The starting design is a 78-residue minibinder that lies against the strands of an inclusion body protein from Myxococcaceae, possibly one domain of that protein.

Target: MAQDDGFIDVLTVVDVDKVLKEYGANGSADEPGVAIADCVYMLVRKDDAVGMEAISELTVAAKTSDTLRWRMASLTLNTSYSAVLYKMRVSGNAQCISPPQPLVSHIKVPVPEVAGGQVDGYNTQPYVDFFFQSTALQPTAALTDQKVTYQLYVQVTDNLGNKVGTYSWDPYITITT

Starting design: MEVEAENEDFYAVATSYFDDEKDQDVAEIDIYDKDGNEYQDIEMVNVDVYKLEFVGDDFYVYVYNYDSDQVMPLRIPL

This is the structural model for those sequences.
Amino acid sequence: MAQDDGFIDVLTVVDVDKVLKEYGANGSADEPGVAIADCVYMLVRKDDAVGMEAISELTVAAKTSDTLRWRMASLTLNTSYSAVLYKMRVSGNAQCISPPQPLVSHIKVPVPEVAGGQVDGYNTQPYVDFFFQSTALQPTAALTDQKVTYQLYVQVTDNLGNKVGTYSWDPYITITT
Amino acid sequence: MEVEAENEDFYAVATSYFDDEKDQDVAEIDIYDKDGNEYQDIEMVNVDVYKLEFVGDDFYVYVYNYDSDQVMPLRIPL
């Protein structure tokens, strides 16, 4: 039986170039954007995915008491355009997870040093780890798996911090008994 | 409001207050290692952190969220 630390980290990668090409720039951060399912890769550990991996409508398998964390980035890790998860909404079986809470965490991470064309050491640099967190809950006497539906909302910005558009899509969580 | 907790490896303190400039409630959690160095800090908005707790190696932050009117524990890996 595999060891389980009770954390499910969901990394969402947004192909922003494709978003802008297919759906255009939407300049209003106050209004949810259009669905961009074909531009999004949702990644989890393979054992935490139900069915297809790296798709926009990923189904995550969670057990009661598991902690889910959602992080988001563009394909360039926000170095060209940024993809910022700014809002989550839970539309189905919302009682099966705690309300997602945004956290801004300041940590230090190693950054490679390069000399002579190769990695020649590391130093630590400040890093802002931003994510939404929720806990999987067992509603009442759960006799069967429960499927949670929710929405992820992304704000795309350029490297100067200008808002380019807002977009969304609807993935899933299965809470197993 | 200020709450704290510690175990053999970490000391954590959370401060919750209303930020007049942002016109919203904020909470800041500062986590130090046993040598007193800052290990991590966490910021949240629209919550009141009313309890911190270590249960073995697990660290829990208990929040009241002003929008949802709900209490929830957040498990934070250290």
């Amino acid at each position: 039986m595999a060891q389980d630390d009770g954390f499910i980290d969901v990394l969402t990668v947004v192909d922003v170039d494709k978003v802008l090409k297919e759906y255009g720039a939407n300049g209003s951060a106050d209004e949810p954007g259009v669905a961009i399912a074909d531009c999004v890769y949702m990644l989890v550990r393979k054992d935490d995915a139900v069915g297809m991996e790296a798709i926009s409508e990923l189904t995550v398998a969670a057990k009661t008491s598991d902690t889910l964390r959602w992080r988001m980035a563009s394909l360039t890790l926000n170095t060209s355009y940024s993809a910022v998860l700014y809002k989550m909404r839970v539309s189905g079986n919302a009682q099966c997870i705690s309300p997602p809470q945004p956290l801004v965490s300041h940590i230090k991470v190693p950054v490679p040093e390069v000399a002579g064309g190769q990695v020649d050491g590391y130093n630590t640099q400040p890093y802002v780890d931003f994510f939404f967190q929720s806990t999987a809950l067992q509603p009442t006497a759960a006799l069967t798996d429960q499927k949670v539906t929710y929405q992820l909302y992304v704000q795309v910005t350029d490297n100067l911090g200008n808002k380019v558009g807002t977009y969304s899509w609807d993935p899933y969580i299965t809470i197993t008994t | 409001m200020e709450v704290e907790a510690e175990n053999e490896d970490f000391y954590a303190v959370a401060t919750s207050y209303f930020d007049d400039e942002k016109d919203q409630d904020v909470a800041e959690i500062d986590i130090y290692d046993k040598d007193g160095n800052e290990y991590q800090d966490i910021e949240m908005v629209n919550v009141d952190v009313y309890k911190l707790e270590f249960v073995g190696d697990d660290f829990y932050v208990y929040v009241y969220n002003y929008d949802s009117d709900q209490v929830m524990p957040l498990r934070i890996p250290l």

The structures and the effect of every swap are computed predictions, not measurements.

Binder strand 4 pairs with a target strand through backbone hydrogen bonds, D41 to target H106 and E43 to target V104. Alongside, Q40 hydrogen-bonds to target S105 and touches I107, while I42 and M44 both rest against target L103. On strand 6, N65 hydrogen-bonds to target Q101. On strand 7, M72 meets target S98, and R75 reaches target D5, G6, F7 and Q133. In the loop beyond, P77 lies against target F7 and R69.

The first variant is D41R/R75H, and its predicted consequence for complex formation is a gain. R41 keeps the aspartate's backbone bond and packing with target H106. H75 gives up the arginine's hydrogen bonds to the backbone of target D5 and G6 but holds on to F7 and Q133, and binder E43 gains a hydrogen bond to target H106. Neither swap can be credited alone, and both are carried forward.

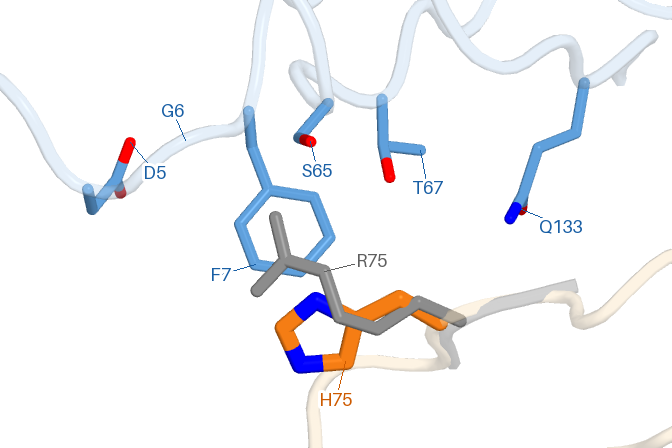
R75H beside target D5, G6, F7 and Q133, with the old side chain gray, the new one orange and target residues blue. The close-ups each come from a single predicted structure, whose polar contacts are dashed; the text counts only contacts that most of the models share.

With R41N/M72I/H75Q, the binder may well bind less avidly than the best design so far, according to the prediction. N41 still pairs with target H106, I72 meets target S98, and Q75 keeps target F7 and Q133. The contacts do not explain the loss, and the swaps are dropped.

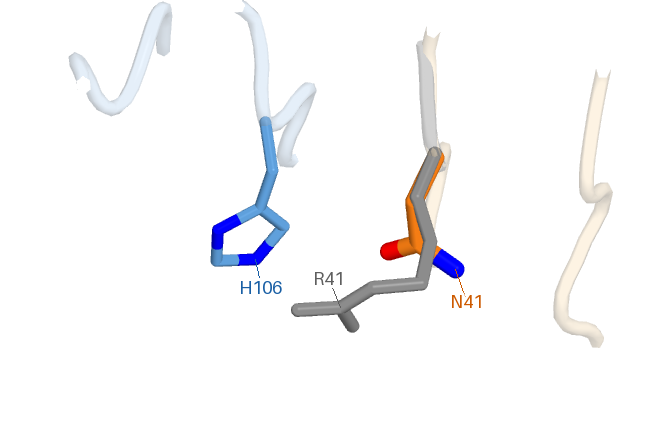
R41N next to target H106.

For E43N, the predicted outcome is about the same affinity. Asparagine loses the packing against target H106 but keeps the hydrogen bond to it and the backbone bond to target V104, while binder M44 settles against target Q101. The negative charge seems dispensable here, but with nothing gained, E43 stays.

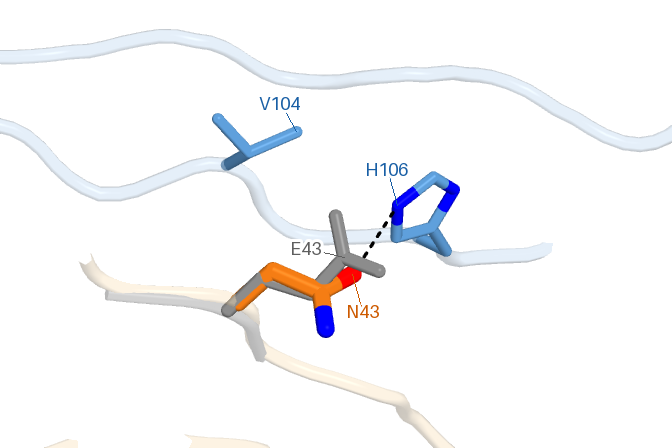
E43N with target V104 and H106.

As modelled, I42V/E43I/V45H appears to leave the binder far worse at binding. V42 keeps target L103 but no longer reaches S105, and I43 retains only its backbone bond, losing target H106. H45 has no steady partner where valine grazed target Q101. Thinner side-chain contact along the paired strand may be the cause, despite a new contact between binder M72 and target P99. The variant is discarded.

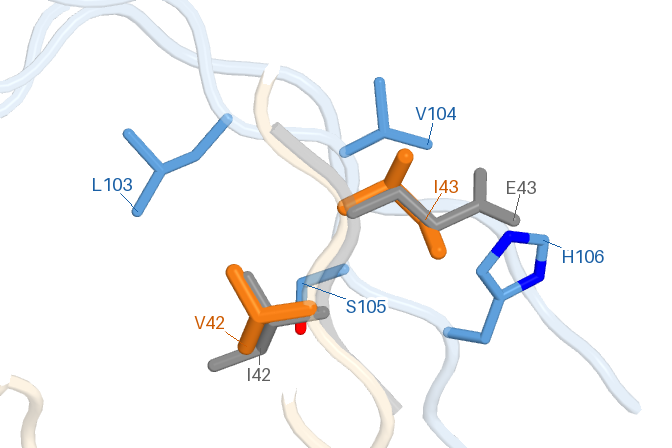
I42V and E43I along target L103, V104, S105 and H106.

The computed effect of R41V/V47Y on target engagement is a large reduction, and it is set aside. Beforehand, R41 pairs with target H106 and V47, on strand 5, only brushes target Q101. Afterwards the binder cannot be placed reliably, so there are no new contacts to compare.

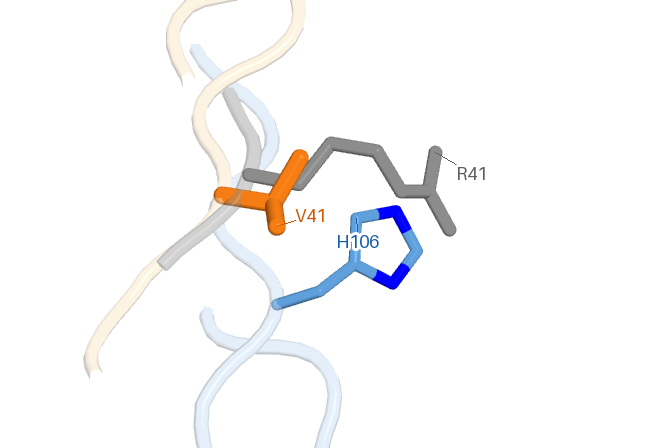
R41V, from R41V/V47Y, beside target H106.

R41V alone makes little difference to predicted complex formation. Valine keeps the packing against target H106 and the backbone bond, which needs no particular side chain. This points to V47Y, alone or in combination, as the trouble in the previous variant, perhaps because tyrosine is too bulky there. R41 is retained.

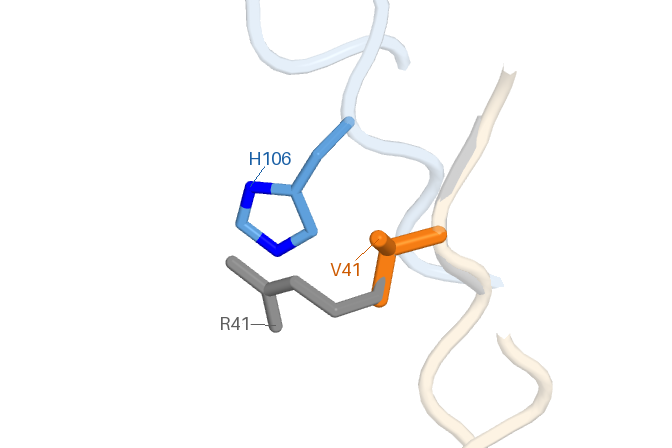
The single swap R41V beside target H106.

With I42V/H75Q, the binder is expected to bind less avidly. V42 here touches both target L103 and S105, as isoleucine does, and Q75 keeps the histidine's contacts with target F7 and Q133, so the contacts offer no explanation. Each swap has now appeared in two losing variants without being isolated, and neither is kept.

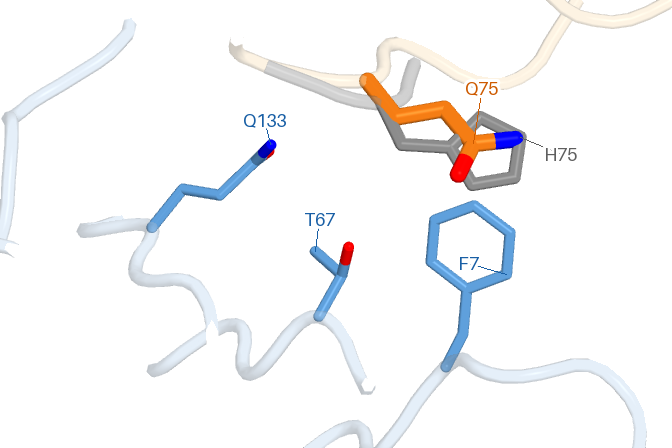
H75Q among target F7, T67 and Q133.

For L74A/I76F, the prediction is a large loss of affinity. Position 74 grazes target Q133 either way, while F76 presses on target L103 where isoleucine lightly touched L103 and Q133. Since the original residues hardly meet the target, the swaps may instead disturb the binder's own packing. L74 and I76 stay.

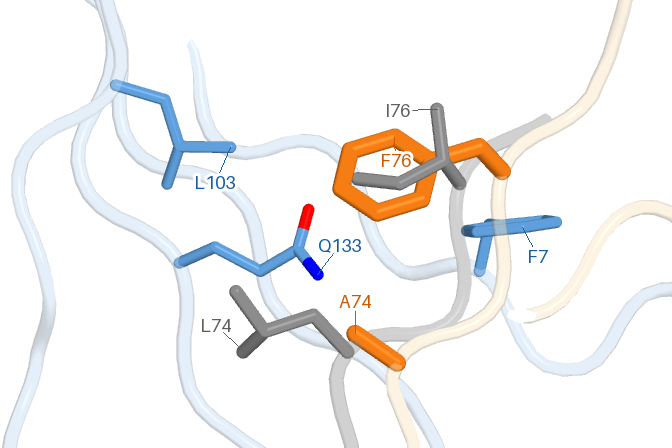
L74A and I76F near target F7, L103 and Q133.

In the model, I42A/E43S leaves the binder much worse at binding, with no dependable placement, and it is dropped. Shortening both side chains plausibly strips away the packing of I42 on target L103 and S105 and the hold of E43 on target H106, though their shares cannot be separated.

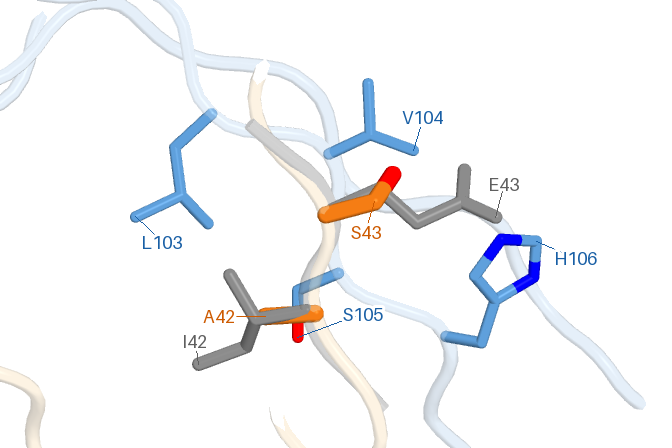
I42A and E43S opposite target L103 through H106.

Under Q40Y/R41T/E43N, predicted target engagement falls far below that of the best design so far. The old residues span target V104 to I107, but the variant finds no convincing position and is rejected. E43N is tolerated alone and position 41 accepts valine, so suspicion falls on the bulky Y40 or on the combination.

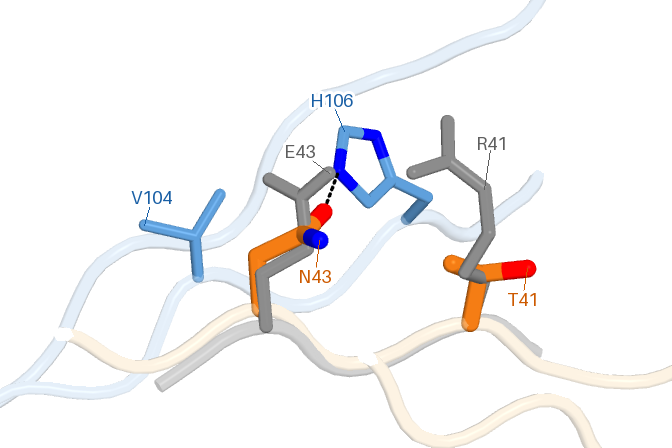
R41T and E43N with target V104 and H106.

E43R/P73L/P77E has little net consequence for computed complex formation. R43 keeps its backbone bond but loses target H106, L73 grazes target T135 as proline does, and binder M72 picks up target P99. E77 stays on target F7 and forms a salt bridge with target R69, but sits near the like charge of target D5. Gains and losses may cancel, and nothing is carried forward.

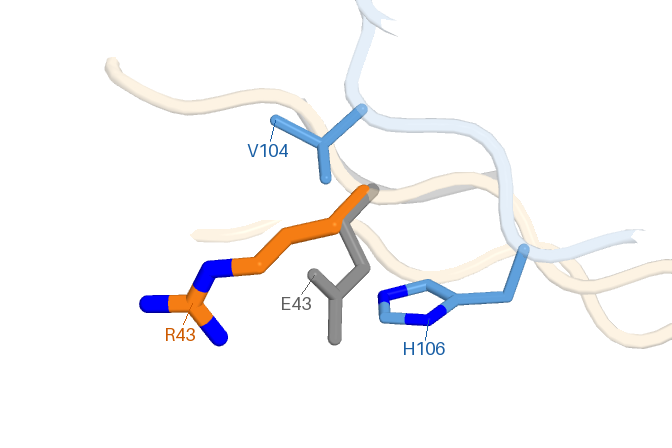
E43R facing target V104 and H106.

With P73N, the modelled binder may well bind just as before. Asparagine, like proline, only skims target T135, which suggests that this strand 7 position contributes little. Binder M72 again gains contact with target P99, and P73 remains.

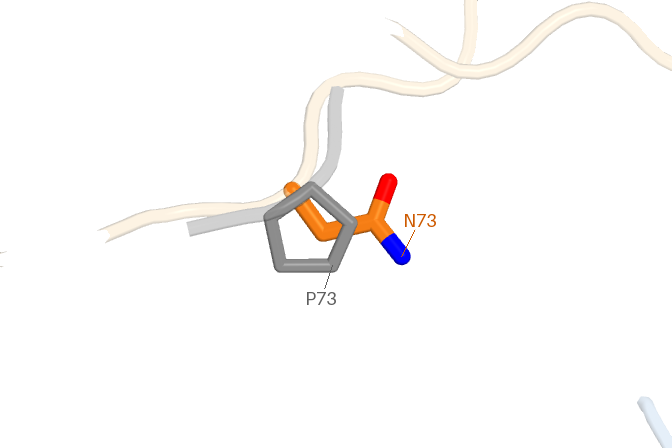
P73N, with no target residue close enough to draw.

For I42Q/E43W, the predicted outcome is a steep loss of affinity, and the swaps are discarded. No reliable complex emerges. Glutamine puts a polar group where isoleucine covered the nonpolar target L103, and tryptophan puts a large ring where glutamate bonded to target H106. Either could upset the strand pairing.

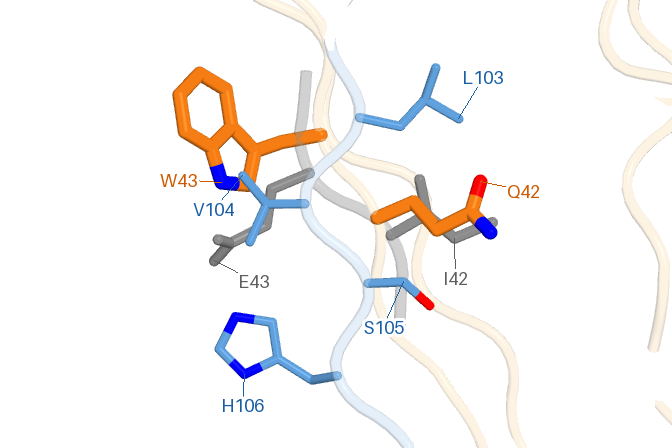
I42Q and E43W across from target L103 through H106.

By the calculation, Q40K/E43A appears to make the binder far worse at binding. K40 still touches target I107 but loses the hydrogen bond to S105, A43 loses target H106, and binder Q70 comes away from target P99. The variant containing E43R also lost its contacts from 43 to H106 yet held level, so lysine may be part of the problem. Neither swap is kept.

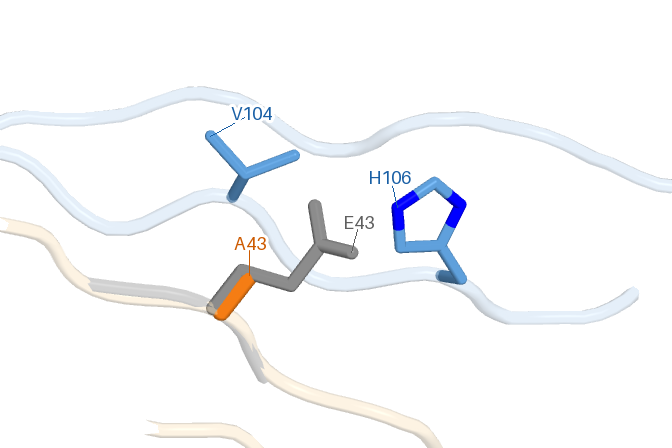
E43A near target V104 and H106.

The computed effect of Q40E on target engagement is an improvement, and it joins the best design so far. Like glutamine, glutamate hydrogen-bonds to target S105 and lies against I107, so the contacts alone do not explain the gain. A carboxylate may accept the serine's hydrogen bond more strongly, which would fit the poor showing of the variants with lysine or tyrosine here.

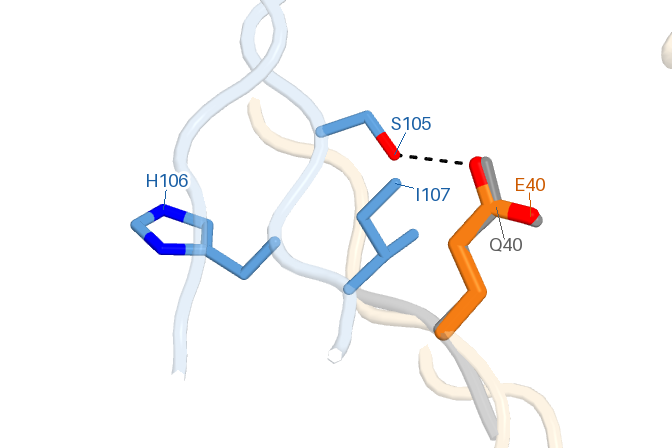
Q40E beside target S105, H106 and I107.

For N65S/M72I/P77R, the predicted consequence for complex formation is a gain, and all three swaps are kept. S65 loses the hydrogen bond to target Q101, but I72 sits against target P99 and Q101 where methionine only brushed S98 and P99. R77 keeps target F7 and R69 and adds salt bridges to target D5 and D9, which may outweigh the nearby positive charges of target R45 and R69. Binder S68 also gains packing with target P99, and binder L74 with target Q133. No one swap can take the credit.

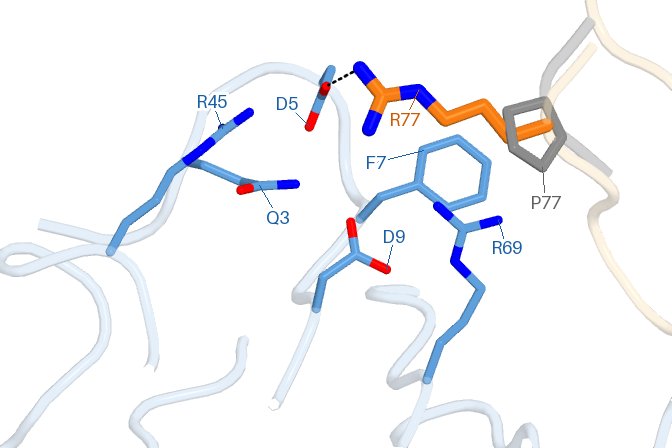
P77R among target D5, F7, D9, R45 and R69.

The best design overall is Q40E/D41R/N65S/M72I/R75H/P77R, which has a confidently modelled interface and is predicted to bind far better than the start.

Final design: MEVEAENEDFYAVATSYFDDEKDQDVAEIDIYDKDGNEYERIEMVNVDVYKLEFVGDDFYVYVYSYDSDQVIPLHIRL

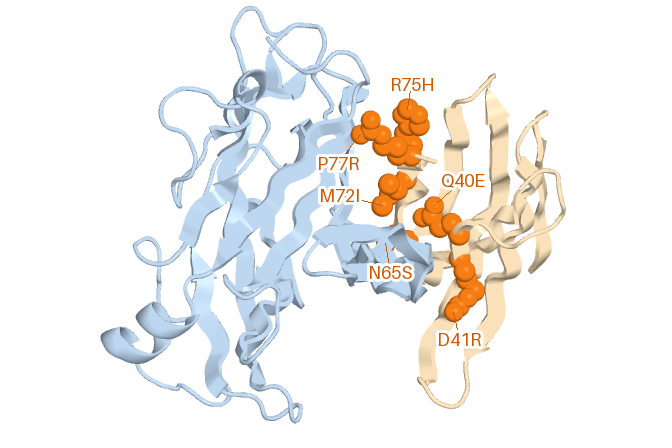
The final complex, with the target pale blue, the binder pale orange and side chains that differ from the start as orange spheres.

The predictions favor a binder strand paired with target V104 and H106 and supported by its side chains: glutamate at 40 for target S105, isoleucine at 42 and methionine at 44 over target L103, and a hydrogen-bonding residue such as glutamate or asparagine at 43 for target H106. Position 41 accepts arginine or valine. Beyond that strand, the favored combination has isoleucine at 72 by target P99, histidine at 75 on target F7, and arginine at 77 reaching target D5 and D9, though each arrived with other swaps.

The changes to avoid, also judged from combined swaps, are a smaller or polar residue at binder position 42, lysine or tyrosine at 40, tyrosine at 47, glutamine at 75, and L74A/I76F.